The starting design was a nanobody against a bacterial papain cysteine protease, modelled with all three CDR loops resting on a patch of the target's strands and neighboring loops.

Target sequence: MAQHLNQMKGCLASGYPFIIGFAVYESFESKKVAETGHAPMPAHAEKMLGGHCVLVVGYDDAHQRFILRNSWGVAWGMEGYFTLPYGYLMDPNLSSDFWTIRLVAA

Starting nanobody, numbered sequentially rather than by an antibody scheme: QVQLQESGGGLVQPGGSLRLSCAASGFIEDIIAMRWYRQAPGEEREFVAFIFIAVGITNYADSVKGRFTISRDNGKNTLYLQMNSLKPEDTAVYFCVAQSLNGPNSWGQGTQVTVSS

Predicted starting complex, target first:
Amino acid sequence: MAQHLNQMKGCLASGYPFIIGFAVYESFESKKVAETGHAPMPAHAEKMLGGHCVLVVGYDDAHQRFILRNSWGVAWGMEGYFTLPYGYLMDPNLSSDFWTIRLVAA
Amino acid sequence: QVQLQESGGGLVQPGGSLRLSCAASGFIEDIIAMRWYRQAPGEEREFVAFIFIAVGITNYADSVKGRFTISRDNGKNTLYLQMNSLKPEDTAVYFCVAQSLNGPNSWGQGTQVTVSS
């Protein structure tokens, strides 16, 4: 899946979450992000700590953020969810390895 | 600044239903998610329900799952909690909480729910 904003939003709007790998920087592992789930773009001087795979489940156009599910428990972030700015998923240096998940209709 | 006003609390028999409302006003454009919490006398505040404003992704405490439904009113900035099959252990003050992207969380004053025979 290409790193194209309209394609990502279209996939989510059709009910298909997708997996990404993203570059984790120091600000992501801050207490503020753990408490709020509001992950910022990394600042210029931040060190990259590693990569992480998460599920993208929605988007918020008013705030220009993707909504993601983390695997670090419900006490982390926003009840286990967090948000990333659109720019995080648009930058191939910050995110990659996009995979769709097929949902089973109820 | 976001101001929250809860309403709809009251006295109800076990097995009954109530619908709580939370009206948001002020700088509501910055709200990204909303929650209900509750607090029984002598206990700590307990998470009840969560919703993302832009999309209907929700989460519930295990103790209320299947009985309570969080929702919001399009365009009126009102959050609801539909509470069905109420039990005495649901007795608490219920708080509405708004989570802002660029600011601290905002809390309402709370509305009392009492489930009693």

CDR2 covered the target's hydrophobic Val57, Ile67, Met78 and Tyr81, while CDR1 and CDR3 met around its His38 and His63. Every structure and outcome here was computed, with nothing measured in a lab. All mutations were in the binder, each made on the best design so far, the baseline.

## Variant 1: Phe52→Ile + Ser100→Ala

Phe52 lay against the target's Ile67, Met78 and Tyr81, and Ser100's backbone hydrogen-bonded to target His38. The variant was a better predicted binder and became the baseline. Ile52 kept all three partners, suggesting that a ring was unnecessary there. Ala100 only grazed His38, but the binder's Asp30 gained a backbone hydrogen bond to target His63.

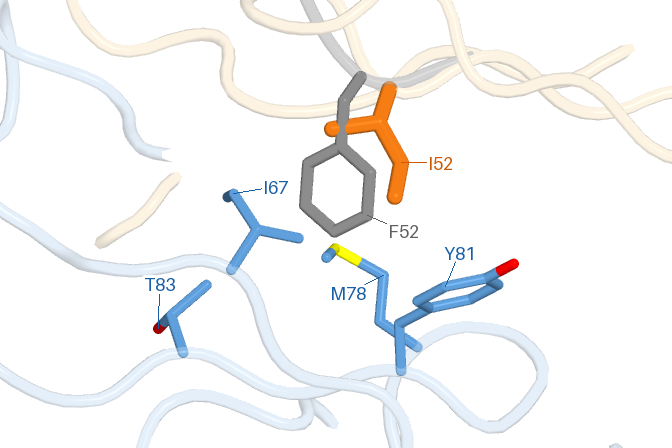
Phe52→Ile, with the old side chain gray, the new one orange, and target Ile67, Met78 and Tyr81 blue. Each close-up shows one of several predicted models, with close polar atoms joined by dashes; a bond that most other predictions lack is treated as absent in the text.

## Variant 2: Ile32→His + Arg35→Asn

Ile32 touched the target's His38 and His63, and Arg35 formed a salt bridge with its Glu79. Together the mutations were predicted to be harmful. The nanobody docked differently, with His32 against target Ile19 and Cys53, and Asn35 hydrogen-bonded to the backbone of target Gly51. A polar residue at 32 may have suited the original site less well.

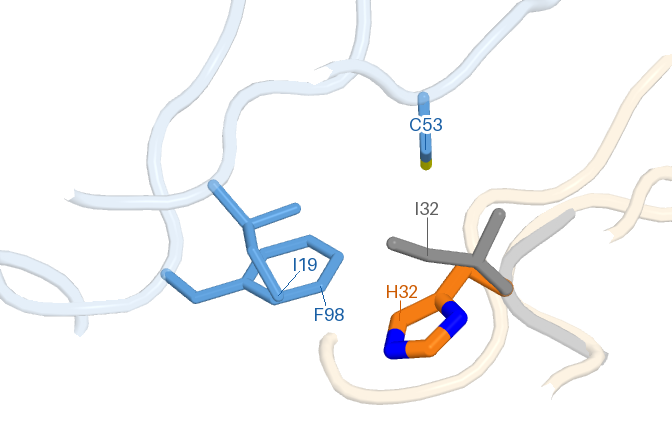
Ile32→His near target Ile19, Cys53 and Phe98, with the old binder overlaid on the variant's pose.

## Variant 3: Arg35→Ser + Ile52→Val

Arg35 paired with target Glu79, while Ile52 reached target Ile67, Met78 and Tyr81. This variant was expected to be a much weaker binder. Ser35 made no stable contact, Val52 retained only Ile67, and the binder's Gln99 lost its hydrogen bonds. Valine was perhaps too short to span the patch, though either mutation could have been responsible.

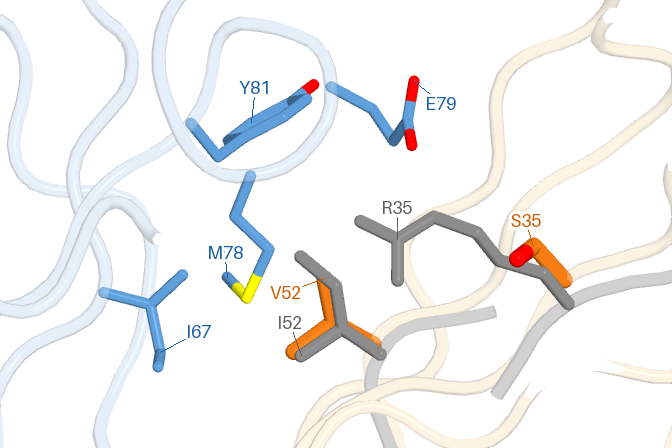
Arg35→Ser + Ile52→Val beside target Ile67, Met78, Glu79 and Tyr81.

## Variant 4: Phe50→Ile + Gln99→Asn

Phe50 rested on target Met78 and Glu79. Gln99 touched Met78 too, and hydrogen-bonded to the target's His38 and Thr36 backbone. The pair was predicted to be helpful and was carried forward. Both smaller residues preserved those contacts, Asn99 also nestled against His38, and the binder's Ala100 gained a backbone hydrogen bond to it. Less bulk may have let the loops settle closer.

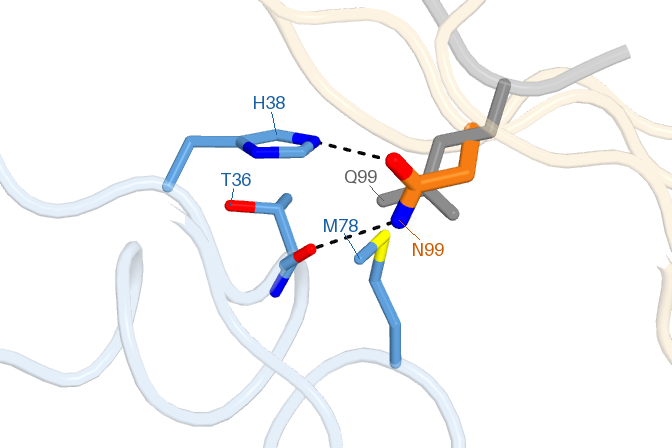
Gln99→Asn among target Thr36, His38 and Met78.

## Variant 5: Val55→Trp + Leu101→Thr

Val55 sat on target Gly58, and Leu101 on target His38, His63 and Arg65. The result was a far poorer predicted binder. Trp55 added contacts with the target's Leu12, Tyr59 and Ile67, including a hydrogen bond to the Tyr59 backbone, but Thr101 kept only His63. The losses in CDR3 plausibly outweighed those additions.

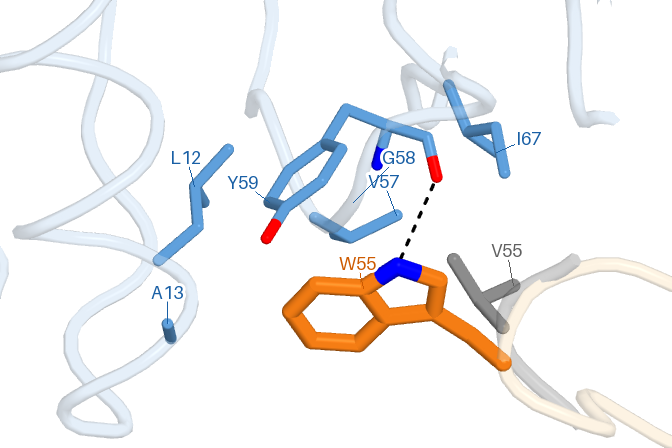
Val55→Trp near target Leu12, Gly58, Tyr59 and Ile67.

## Variant 6: Ile52→Trp + Gly103→Gln

Ile52 contacted target Ile67 and Tyr81, while Gly103 just brushed target Thr36. These mutations were predicted to be very harmful. The nanobody could not be placed reliably, leaving its contacts unknown, but tryptophan may have been too large for the space.

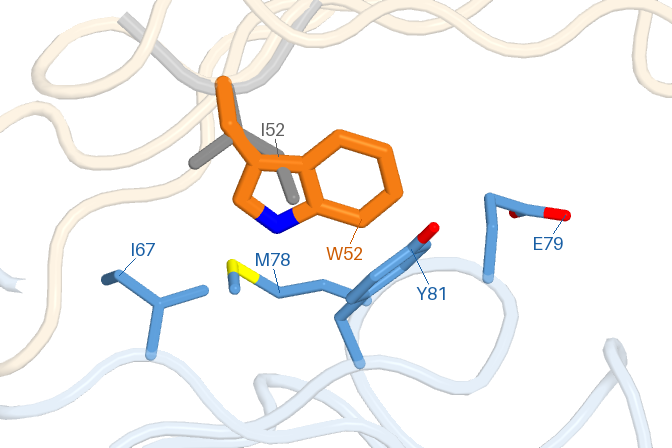
Ile52→Trp overlaid on the baseline pose, beside target Ile67, Met78 and Tyr81.

## Variant 7: Ile32→Leu + Leu101→Asp

Both original residues touched the target's His38 and His63, with Ile32 also reaching its Met78 and Thr83, and Leu101 its Arg65. The variant was expected to bind much more weakly, and no dependable pose emerged. Burying aspartate's charge could have been costly, even with an arginine nearby.

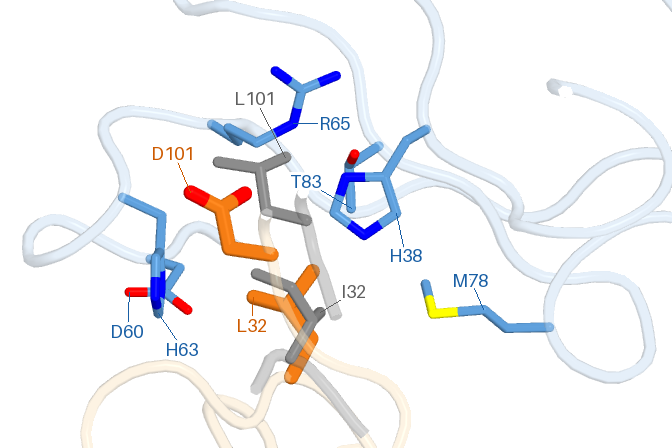
Ile32→Leu + Leu101→Asp around target His38, His63 and Arg65.

## Variant 8: Ile32→Leu + Ala54→Tyr

Ile32 lay among target His38, His63, Met78 and Thr83, and Ala54 against target Asp60. This was a much poorer predicted binder. Leu32 held only the histidines, while Tyr54 touched Asp60 and His63. Isoleucine's branching may have fitted better, but the contacts hardly explained so large a drop.

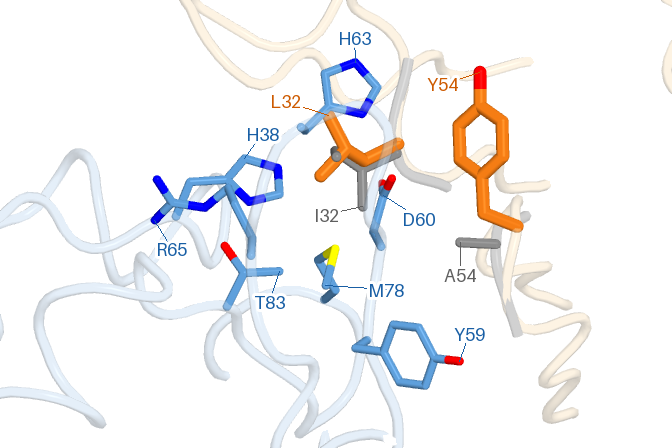
Ile32→Leu + Ala54→Tyr with target His38, Asp60, His63 and Met78.

## Variant 9: Ile57→Asn + Leu101→Ser

The binder's Ile57 leaned on the target's Val57 and Tyr81, and Leu101 on its His38, His63 and Arg65. Replacing both was predicted to do great harm. The complex was too uncertain to read, perhaps because small polar groups had replaced two hydrophobic anchors.

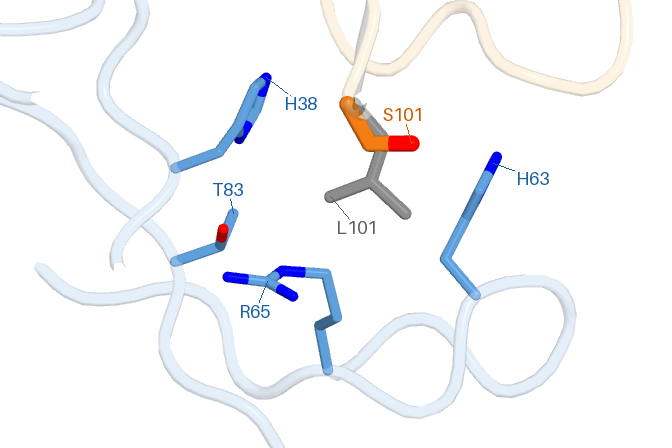
Leu101→Ser facing target His38, His63 and Arg65.

## Variant 10: Ile50→Phe + Ile52→Phe

Ile50 touched target Met78 and Glu79, and Ile52 target Ile67 and Tyr81. Restoring both starting phenylalanines gave a far poorer predicted binder. Between them the rings still covered those residues, but the binder's Ile32 lost target Met78 and its Val55 lost target Gly58. The added bulk probably propped neighboring residues off the surface.

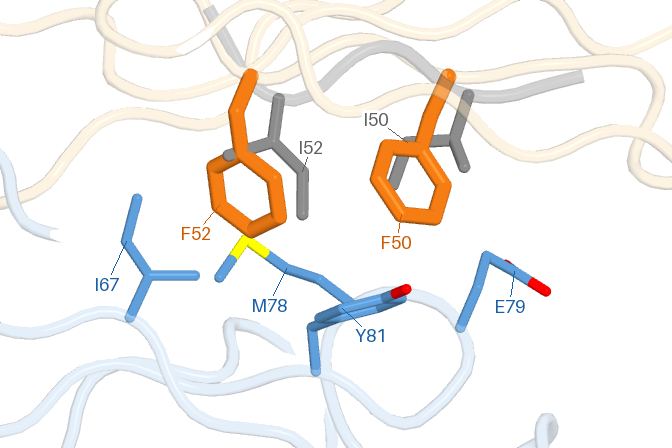
Ile50→Phe + Ile52→Phe over target Ile67, Met78, Glu79 and Tyr81.

## Variant 11: Ala54→Lys + Asn99→Met

Ala54 adjoined target Asp60, and Asn99 hydrogen-bonded to target Thr36 and His38. The combination was expected to be a far weaker binder and had no reliable placement. Methionine cannot reproduce an amide's hydrogen bonds, a possible cause, although lysine's length might also have interfered.

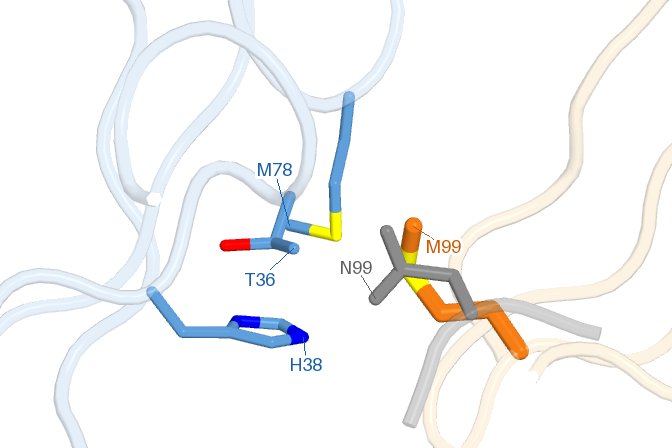
Asn99→Met beside target Thr36, His38 and Met78.

## Variant 12: Ile52→Tyr + Leu101→Thr

Ile52 met target Ile67 and Tyr81, while Leu101 covered target His38, His63 and Arg65. The predicted effect was very harmful, and the pose was uncertain. Crowding at 52, reduced hydrophobic reach at 101, or both could have been to blame.

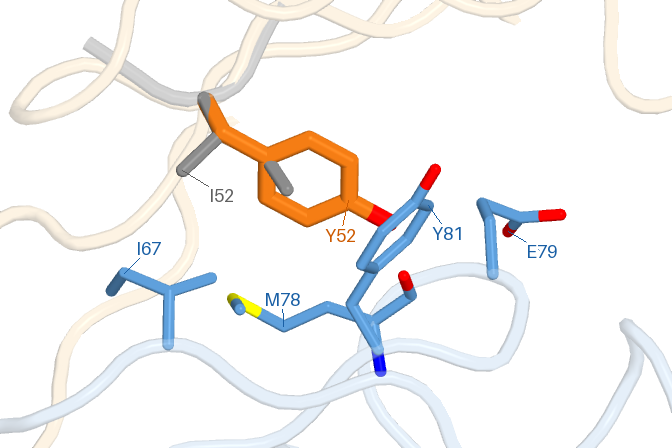
Ile52→Tyr overlaid on the baseline pose, near target Ile67, Met78 and Tyr81.

## Variant 13: Ile32→Thr + Ala100→Leu

Ile32 bridged target His38, His63, Met78 and Thr83, and Ala100's backbone hydrogen-bonded to His38. This variant was a poorer predicted binder. Thr32 hydrogen-bonded to His38 but lost the other partners, Leu100 scarcely reached that histidine, and the binder's Asn99 let go of it. The new bond apparently did not repay those losses.

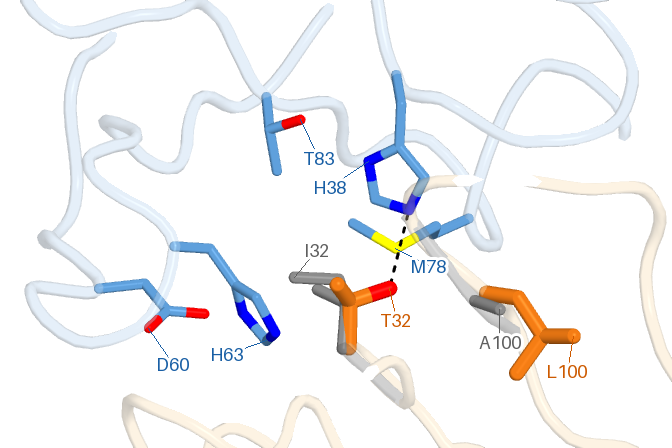
Ile32→Thr + Ala100→Leu with target His38, His63, Met78 and Thr83.

## Variant 14: Ile57→Thr + Leu101→Ile

Ile57 touched target Val57 and Tyr81, and Leu101 target His38, His63 and Arg65. Weaker binding was expected from this pair. Ile101 kept all of leucine's partners, whereas Thr57 held only Tyr81, hinting that the cost came from lost hydrophobic packing at binder position 57.

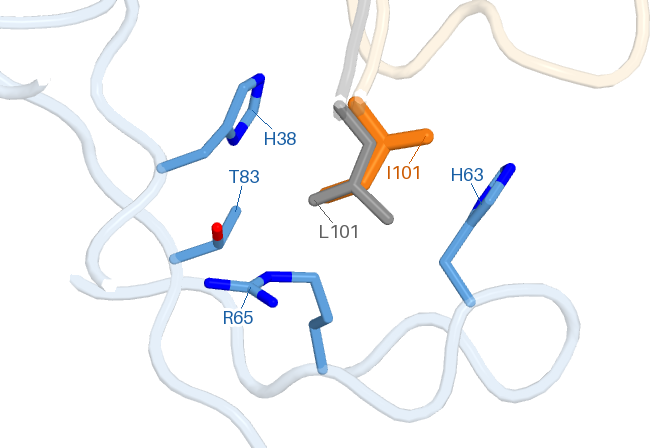
Leu101→Ile against target His38, His63 and Arg65.

## Variant 15: Asn99→Tyr + Pro104→Gln

Asn99 hydrogen-bonded to target Thr36 and His38, while Pro104 only skimmed Thr36. The mutations were predicted to be strongly harmful, with no trustworthy pose. Tyrosine may have overfilled a snug polar site, and removing proline may have loosened CDR3.

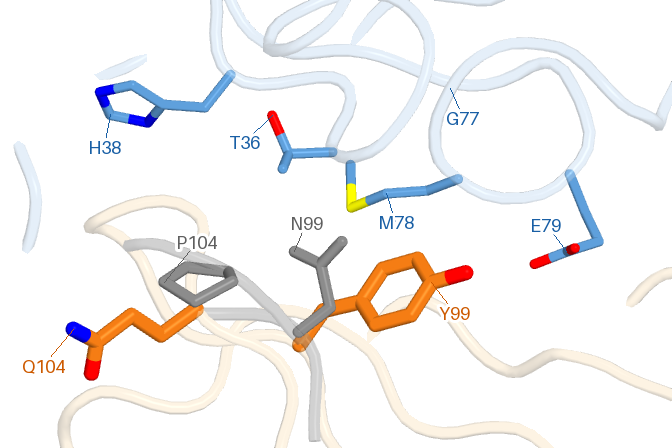
Asn99→Tyr + Pro104→Gln near target Thr36, His38 and Met78.

## Variant 16: Ile32→Asp + Val55→Gln

Ile32 contacted target His38, His63, Met78 and Thr83, and Val55 target Gly58. The outcome was a poorer predicted binder. Asp32 kept only His38, now with a hydrogen bond, while Gln55 added target Ile67 and a bond to the target's Tyr59 backbone. Again, polar bonds seemed not to replace isoleucine's broad packing.

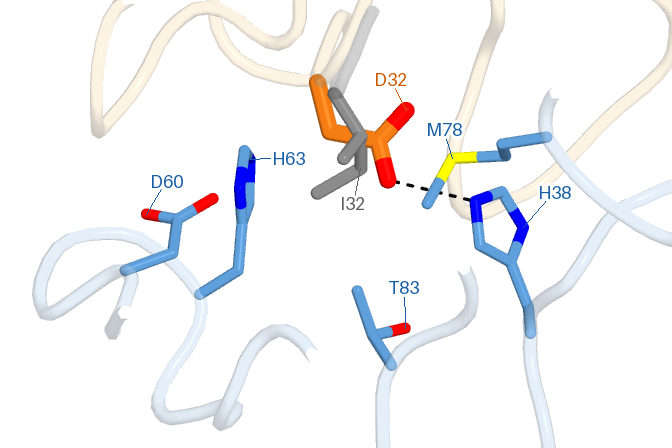
Ile32→Asp among target His38, His63, Met78 and Thr83.

## Variant 17: Ile32→Arg + Leu101→Gly

Ile32 and Leu101 both pressed against the target's His38 and His63. Without them, the nanobody was expected to be a much weaker binder and could not be positioned with confidence. Glycine left no side chain to pack, and arginine likely brought unwelcome bulk and charge near target Arg65.

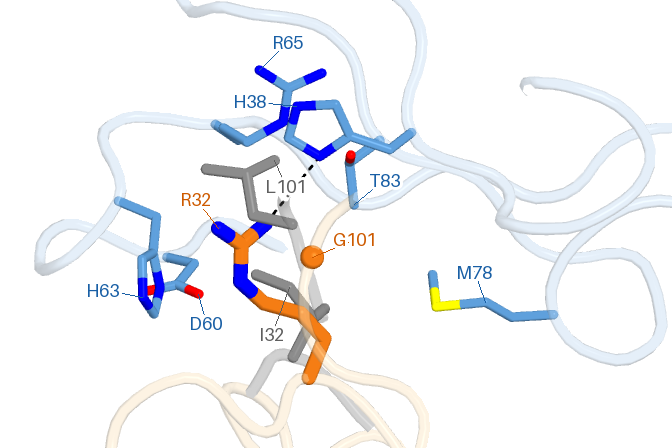
Ile32→Arg + Leu101→Gly around target His38, His63 and Arg65.

## Variant 18: Ala33→Ser + Arg35→Tyr

Ala33 lightly touched target Met78, and Arg35 made the salt bridge to target Glu79. The variant was a better predicted binder and became the baseline. Ser33 remained at the edge of Met78, and Tyr35 only brushed target Gly77, Met78 and Glu79. The salt bridge was evidently dispensable, but the contacts did not explain the gain.

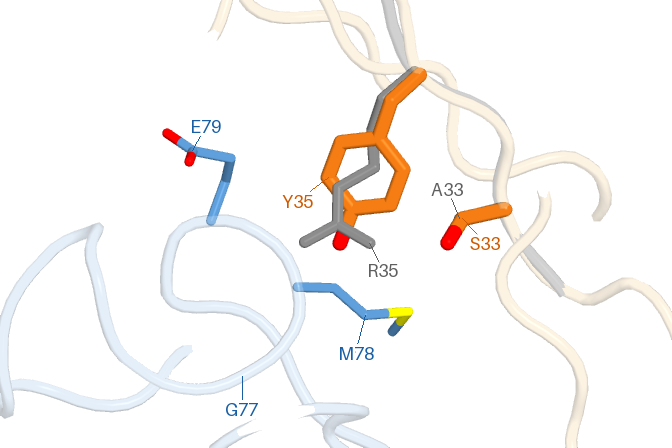
Ala33→Ser + Arg35→Tyr beside target Gly77, Met78 and Glu79.

## What the predictions favored

Variant 18 was the best design overall, a far better predicted binder than the start, with a confidently modelled interface. It carried Ala33→Ser + Arg35→Tyr + Phe50→Ile + Phe52→Ile + Gln99→Asn + Ser100→Ala.

Final sequence: QVQLQESGGGLVQPGGSLRLSCAASGFIEDIISMYWYRQAPGEEREFVAIIIIAVGITNYADSVKGRFTISRDNGKNTLYLQMNSLKPEDTAVYFCVANALNGPNSWGQGTQVTVSS

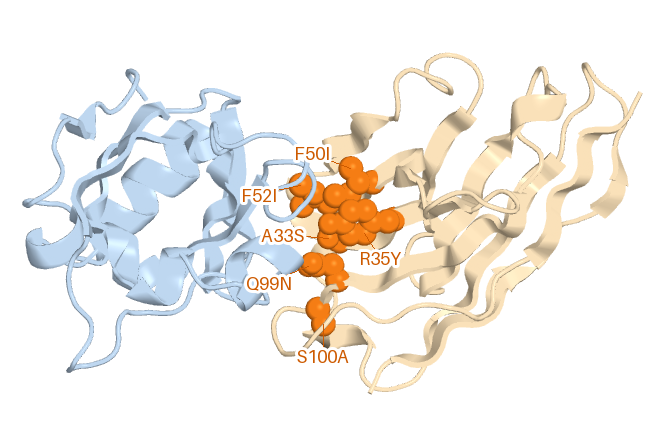
The final complex, with the target pale blue, the binder pale orange and side chains that differ from the start as orange spheres.

Because mutations came in pairs, preferences at single positions remain inferences. The predictions favored medium-sized aliphatic side chains across most of the interface. The binder's Ile32 and Leu101 covered target His38 and His63, while its Ile50, Ile52 and Ile57 lay across target Met78, Ile67, Tyr81 and Val57. The main polar anchor was a short amide, Asn99, bonded to target Thr36 and His38 and supported by the backbone of a small residue at binder position 100. Binder position 35 did not need a positive charge.

The changes to avoid in the binder were aromatic rings at 50 and 52, polar or charged residues at 32, 57 and 101, and bulky ones at 54, 99 and 100. Extra contacts from a larger residue at 55 did not rescue variants that gave up packing on the target's histidines.